# Tuning a minibinder against a bacterial YbhB/YbcL family protein

The target is a bacterial Raf kinase inhibitor-like protein of the YbhB/YbcL family. Its site consists mainly of proline-rich loops beside a few strands.

Target sequence: MKRALLSSALACGLVAALSGHAAAKDAYLTKPPANFKKVSTLVKLPDFLPGLGTLYVDPKTLPVGPFLGYDKKGALVNVTYMVPLKQLEARKGWDNLGNAVAGAKVDHTDISYNPGHPGVEEPHYHFINWLIPHSEEAARVGGGGEHSGH

Starting 66-residue minibinder: MLAYGLSEAEAREVVARMRELGRKYGLPPEEVERRIDEFFSWPGEPLPLDEALSLAAFIVSQRPRR

Here is the predicted structure of the unmutated complex.
């Protein structure tokens, strides 16, 4: 926290508005940006997906994303891109991906092949930028074939 | 085996779909069986059959863990 940051955000008669803007910085960490829609409203899937969490995406960026994955407590835990294999083979490039969450700090990245699933039916790669340590993934979003307990 | 509020017939349909998709994706049969166990071991709210089938397809599509 910086009281100086809050003070500079509290200038003049717009104190509440400036404080609101300062409080809204990195708001995506706990709430998807307004133009992002929950994937379950776009595709016949339940809200929470084991292994990724509750996904939100700006529909204009489909199929690639970014997809914003939130855990059950509403914290952003991953930013995923779903890149079609045929587009990679065609040497397509993407610029400025993830600028809506540009302040997010990536802990590590998983890259894996996916043969297709509801929402992105063609073969593609998942590029999963995790914002949490690998050891926390199962506890936060489950999935991945491992089970706690017996 | 009646996770997600599925009937026995519906659960059998989900299992059959997962096995079919596993063969299509070239997963070893033992991996498919592990994912079937995973699907039915999750505590989940009731789902309509079509959403359960979609979730099952999503689960079978994920990278191998072992």
């Amino acid at each position: 926290m910086k009281r100086a940051l809050l003070s500079s955000a509290l200038a003049c008669g717009l104190v509440a508005a400036l404080s609101g803007h300062a409080a809204a910085k990195d708001a995506y960490l706990t709430k998807p940006p307004a133009n992002f829609k929950k994937v379950s409203t776009l595709v016949k899937l339940p809200d929470f997906l084991p292994g990724l969490g509750t996904l939100y995406v700006d529909p204009k960026t489909l199929p690639v994303g970014p997809f914003l994955g939130y855990d059950k407590k509403g914290a952003l835990v991953n930013v995923t891109y779903m890149v079609p294999l045929k587009q990679l083979e065609a040497r397509k490039g993407w610029d400025n991906l993830g600028n809506a969450v540009a302040g997010a700090k990536v802990d590590h990245t998983d890259i894996s092949y996916n043969p297709g699933h509801p929402g992105v039916e063609e073969p593609h790669y998942h590029f999963i930028n995790w914002l949490i340590p690998h050891s926390e993934e199962a506890a936060r979003v489950g999935g991945g074939g491992e089970h706690s307990g017996h | 085996m009646l996770a997600y509020g599925l009937s026995e017939a519906e659960a059998r349909e989900v299992v059959a779909r997962m096995r079919e998709l596993g063969r299509k994706y070239g997963l070893p049969p033992e991996e498919v069986e592990r994912r079937i166990d995973e699907f039915f071991s999750w505590p989940g709210e009731p789902l309509p059959l079509d959403e359960a089938l979609s979730l099952a397809a999503f689960i079978v599509s994920q990278r191998p863990r072992r």

The binder's third helix lies between the target's Lys44–Leu52 and Asn114–Pro118 loops. Nobody has measured binding here; all structures and outcomes are computer predictions. Mutations always refer to the binder, and each design is compared with the current lead, initially the starting sequence.

## 1. L55V and R66A

Binder Leu55 rests on target Pro46, while Arg66 has no stable contact. The pair is predicted to be very damaging. Val55 still reaches Pro46, but binder Trp42 loses target Gly143. A shorter, β-branched residue may suit this helix poorly, though R66A could contribute.

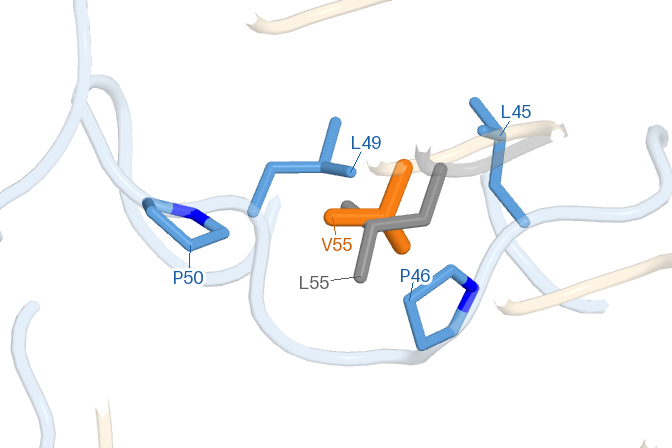
L55V near target Pro46 and Pro50, with the old side chain gray, the new one orange and target residues blue. These views use one predicted model apiece and draw its polar contacts as dashes; the text goes by what most predictions agree on, which may be fewer bonds.

## 2. A3P, E38R and W42Y

Binder Ala3 makes no lasting contact, Glu38 grazes target Gly143, Gly144 and His147, and Trp42 covers Pro50, Gly142 and Gly143. The set is predicted to be neutral, so the lead stands. Tyr42 keeps Pro50 and Gly143, suggesting a smaller ring suffices; Pro3 and Arg38 don't engage the target.

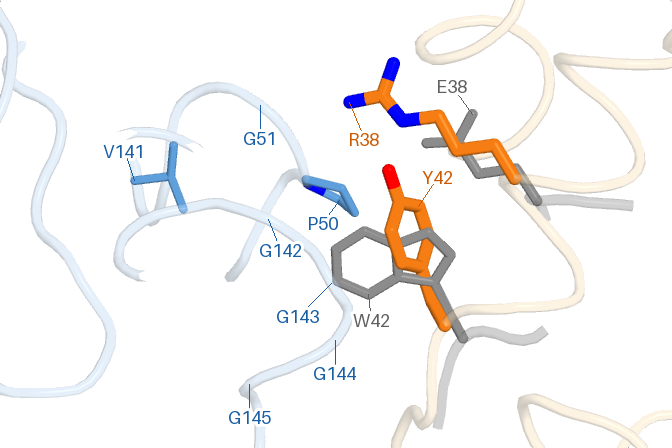
W42Y and E38R beside target Pro50 and Val141–Gly145.

## 3. S61N, R63Y and R66H

Binder Ser61 hydrogen-bonds to target Asn114 through both backbone and side chain, Arg63 forms a salt bridge with Asp110, and Arg66 is free. Predicted affinity falls. Asn61 trades the side-chain bond for one to the Gly116 backbone, Tyr63 moves to Tyr113 and Pro115, and His66 brushes His134. The new contacts apparently don't repay the lost polar ones.

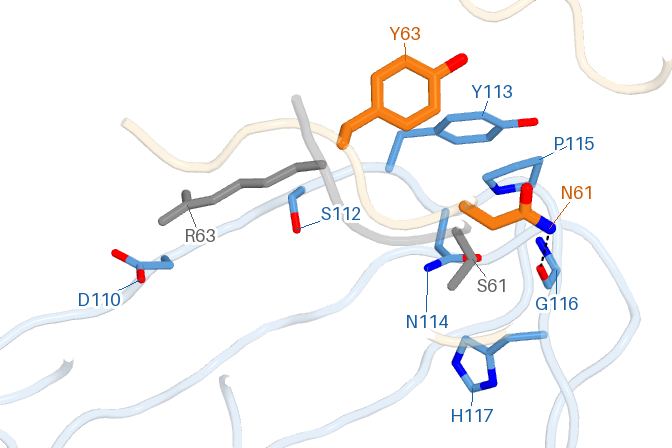
S61N and R63Y near target Asp110, Tyr113 and Asn114.

## 4. S54T and A57V

Binder Ser54 bonds to the target's Lys44 backbone and touches Leu45 and Pro118; Ala57 also meets Pro118. These mutations are expected to reduce affinity. Thr54 keeps the bond but loses Leu45, and Val57 stays on Pro118. Two β-branched residues may strain the helix, despite a new salt bridge from binder Arg65 to target Asp110.

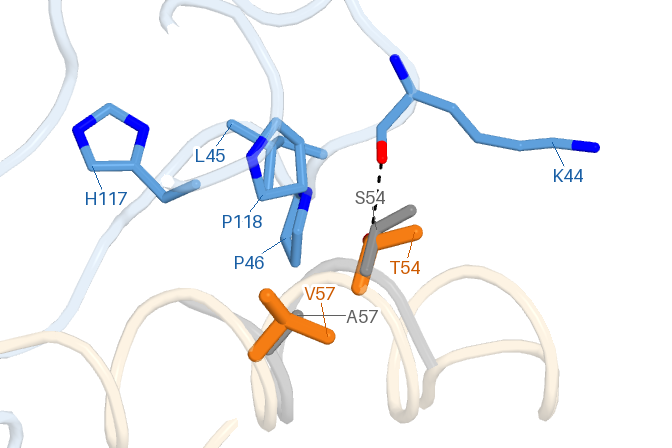
S54T and A57V facing target Lys44, Leu45 and Pro118.

## 5. F58W and Q62N

Binder Phe58 sits against target Leu49, Leu52 and His117, while Gln62 skims Asn114, His117 and His126. The pair is predicted to be beneficial and becomes the current lead. Trp58 keeps those three partners and adds Met82, and both new residues hydrogen-bond to the Pro50 backbone. The indole probably fills the pocket better while supplying a donor that phenylalanine lacks.

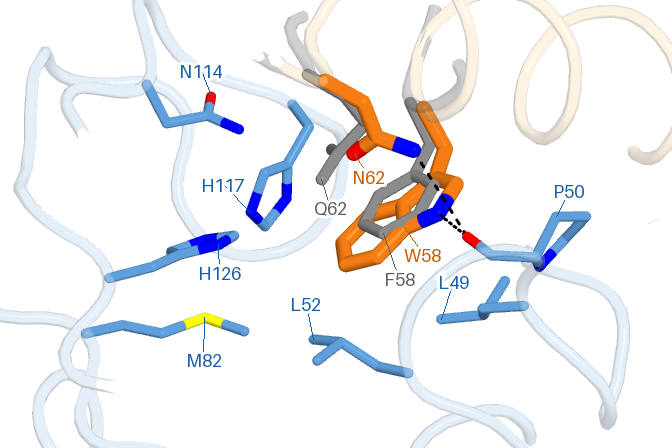
F58W and Q62N among target Leu49, Pro50, Leu52, Met82 and His117.

## 6. K24R, L55Y and W58F

Binder Lys24 has no steady partner, Leu55 touches target Pro46 and Pro50, and Trp58 occupies its pocket. Predicted affinity falls sharply. Tyr55 retains both prolines, but Phe58 loses Met82, and neither it nor Asn62 bonds to Pro50. Removing the indole is a likely cost, possibly compounded by bulk at 55.

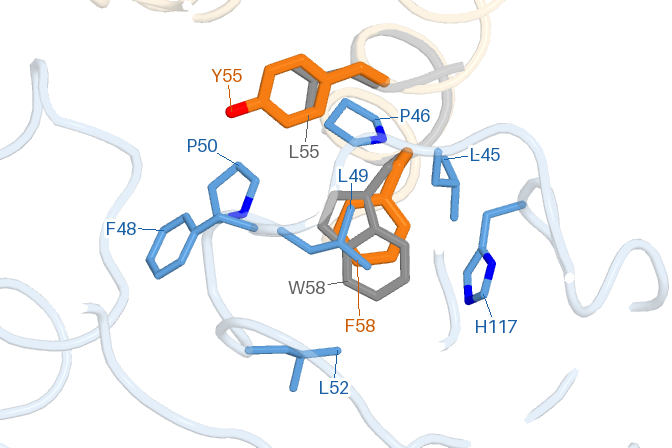
W58F and L55Y along target Pro46–Leu52.

## 7. W42S, L55W and R66H

Binder Trp42 lies on target Pro50, Gly143 and Gly144, Leu55 meets Pro46 and Pro50, and Arg66 grazes His134. The combination is predicted to be strongly deleterious. Ser42 and His66 hold no contacts. Trp55 adds Leu49, yet binder Trp58 and Asn62 both lose their bonds to Pro50, so the large ring may disturb its neighbors.

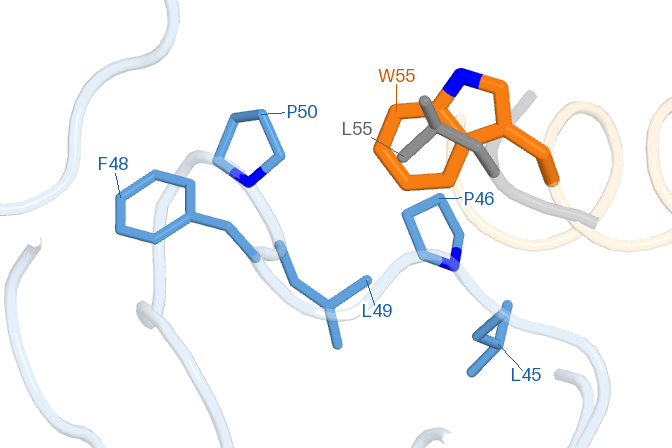
L55W against target Pro46, Leu49 and Pro50.

## 8. E38D and S54N

Binder Glu38 has no stable contact in the current lead, and Ser54 engages target Lys44, Leu45 and Pro118. The pair is expected to enhance affinity, and both mutations carry forward. Asn54 keeps the same partners and backbone bond, while Asp38 stays unengaged, so the contacts don't explain the gain.

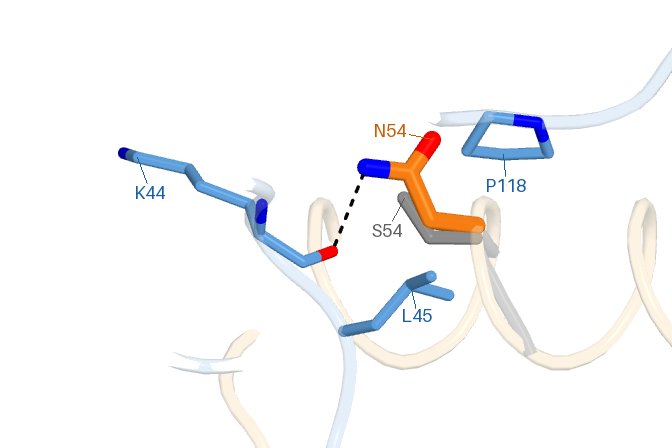
S54N beside target Lys44, Leu45 and Pro118.

## 9. W42S and E51Q

Binder Trp42 covers target Pro50, Gly143 and Gly144, and Glu51 leans on Lys44. These mutations are predicted to be tolerated, leaving the lead unchanged. Ser42 gives up its contacts and Gln51 keeps Lys44. Neither the ring nor the charge looks essential, which points toward L55W or R66H as the problem in design 7.

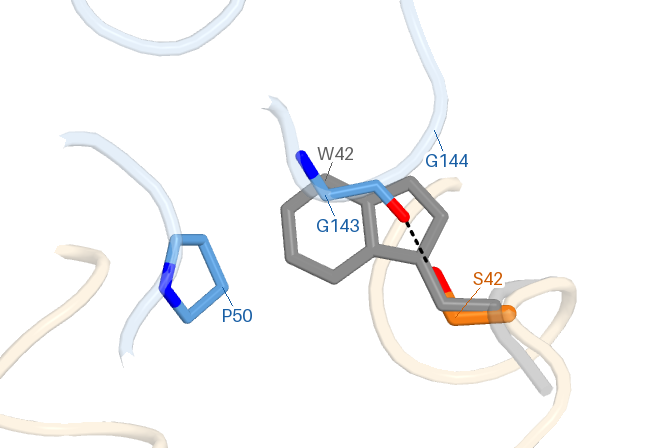
W42S opposite target Pro50, Gly143 and Gly144.

## 10. A57L and S61G

Binder Ala57 touches target Pro118, while Ser61 holds Asn114 and Pro115. Predicted affinity drops steeply, and the binder shifts position. Leu57 bonds through its backbone to Asn114, Gly61 to Ser112, and binder Asn62 loses Pro50. Extra bulk and a missing hydroxyl could each unseat the helix.

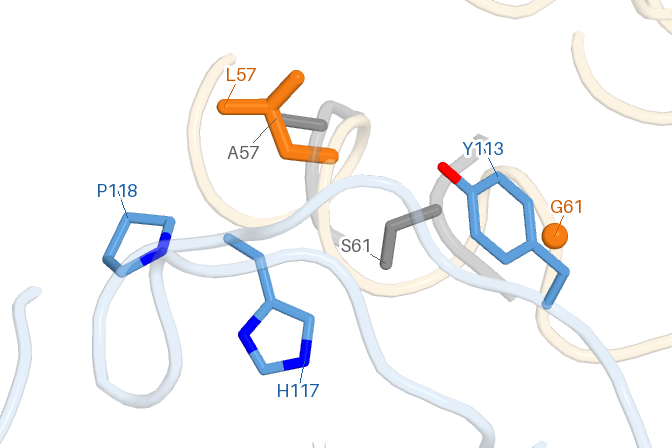
S61G and A57L near target Tyr113, His117 and Pro118, with the old binder overlaid on the new pose.

## 11. Y25I and P43L

Binder Tyr25 rests on target Pro115, and Pro43 brushes Gly143 and Gly144. The result is predicted to be neutral, and neither mutation is kept. Ile25 still meets Pro115, so an aromatic ring seems optional; Leu43 makes no contact. Binder Asn62 switches from target Pro50 to Asn114, which loses a bond from Ser61.

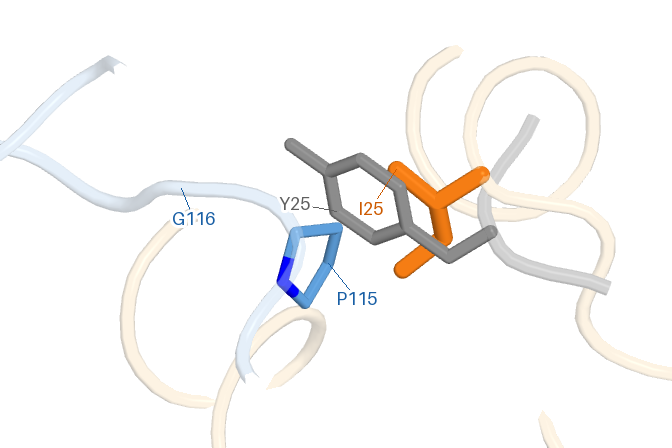
Y25I beside target Pro115 and Gly116.

## 12. N54W and R66A

Binder Asn54 bonds to the target's Lys44 backbone and contacts Leu45 and Pro118; Arg66 skims Gly149 and His150. The pair is predicted to be highly damaging. Trp54 touches Lys44 and Pro118 without the bond, Ala66 is free, and binder Glu51 and Ser61 lose packing. Tryptophan is probably too large here, although R66A again clouds the comparison.

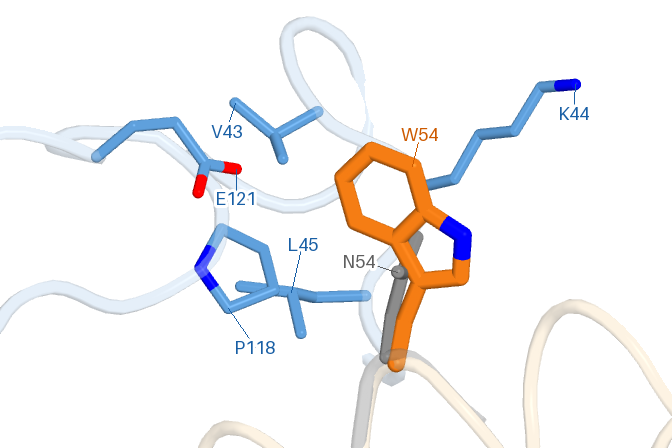
N54W between target Lys44 and Pro118.

## 13. K24R and N62Q

Binder Lys24 has no lasting contact, and Asn62 bonds to the target's Pro50 backbone. Predicted affinity holds about steady, as does the lead. Arg24 stays unengaged, and Gln62 only grazes Asn114 and His126. The lost bond seems dispensable, suggesting Trp58 supplied most of design 5's gain.

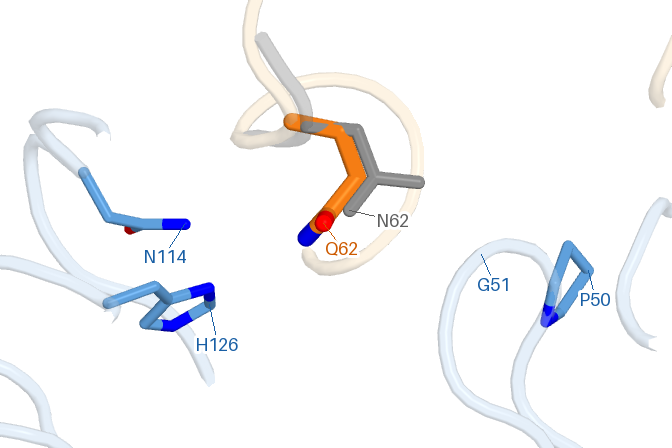
N62Q near target Pro50, Asn114 and His126.

## 14. Y25N, N54K and R63Y

Binder Tyr25 meets target Pro115, Asn54 bonds to Lys44, and Arg63 pairs with Asp110. The trio is expected to reduce affinity greatly. Asn25 keeps Pro115, but Lys54 loses the backbone bond and Tyr63 has no partner. Besides those losses, placing lysine beside target Lys44 may cause repulsion.

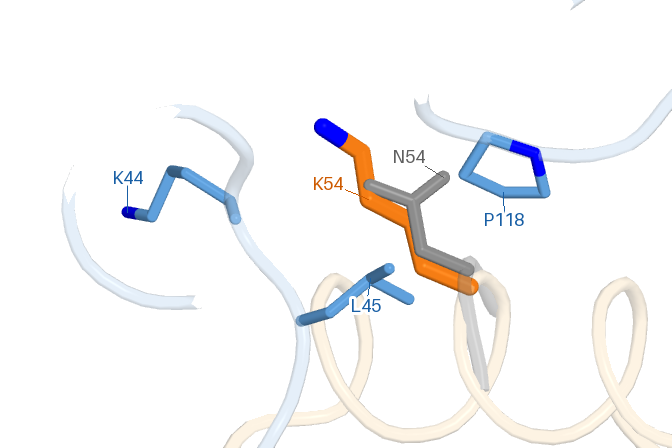
N54K next to target Lys44, Leu45 and Pro118.

## 15. Y25F, E51L and I59V

Binder Tyr25, Glu51 and Ile59 touch target Pro115, Lys44 and Pro50, respectively. Predicted affinity rises, making this the current lead. Each partner is retained, and Leu51 also reaches Leu45, which binder Asn54 releases. Leucine plausibly suits Leu45 and the aliphatic stem of Lys44, but the three mutations aren't tested separately.

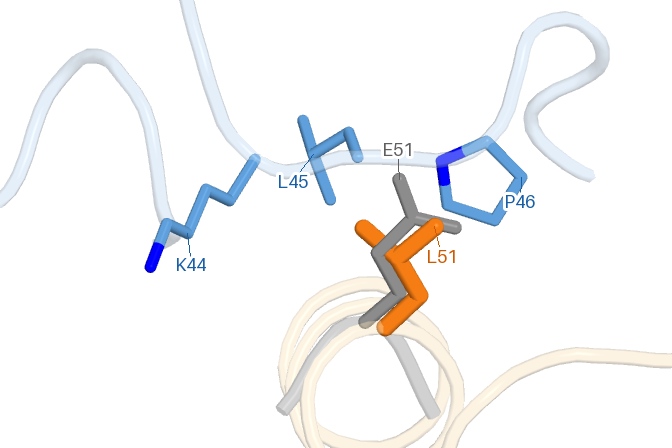
E51L against target Lys44, Leu45 and Pro46.

## 16. F25R and W42E

Binder Phe25 sits on target Pro115, and Trp42 on Pro50, Gly143 and Gly144. The pair is predicted to be severely deleterious. Arg25 and Glu42 gain backbone bonds to Gly116 and Gly144, but Glu42 loses Pro50 and binder Trp58 loses Met82. Since Ile25 and Ser42 were tolerated, introducing charge is a likelier cause than removing the rings.

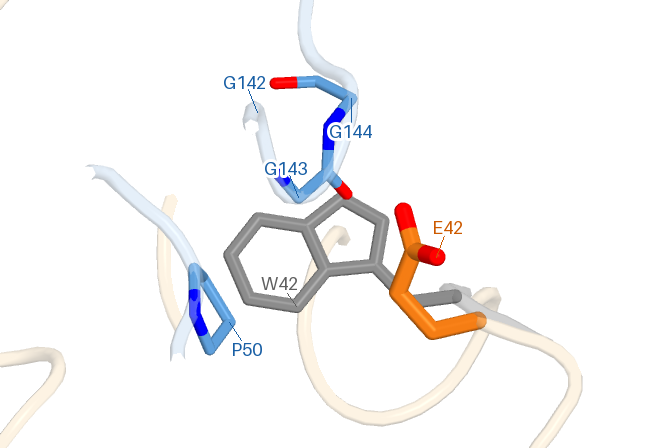
W42E near target Pro50 and Gly142–Gly144.

## What this target wants

Design 15 is the best overall, with a confidently modelled interface and predicted binding far better than the start. It carries Y25F, E38D, E51L, S54N, F58W, I59V and Q62N.

Final sequence: MLAYGLSEAEAREVVARMRELGRKFGLPPEEVERRIDDFFSWPGEPLPLDLALNLAAWVVSNRPRR

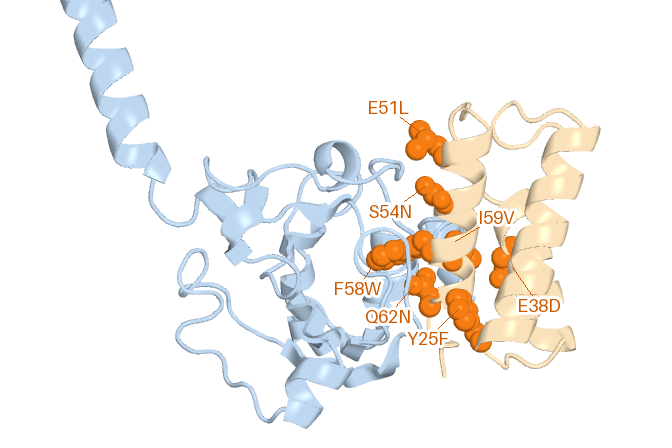
The final complex, with the target pale blue, the binder pale orange and mutated side chains as orange spheres.

The predictions favor a helix anchored by binder Trp58, which fills the target's Leu49, Leu52, Met82 and His117 pocket and bonds to the Pro50 backbone. Around it, they favor leucine at binder positions 51 and 55, a compact hydrogen-bonding residue such as asparagine at 54, alanine at 57, and serine at 61 facing target Asn114. Binder Asp50 keeps its salt bridge to target Lys44 in the final model, and Arg63 is worth retaining.

Binder positions 25, 42 and 62 look more flexible, though uncharged residues appear safer at the first two. The predictions disfavor designs with valine or aromatics at 55, threonine, tryptophan or lysine at 54, or larger residues at 57. Because every design combines mutations, these preferences remain inferences.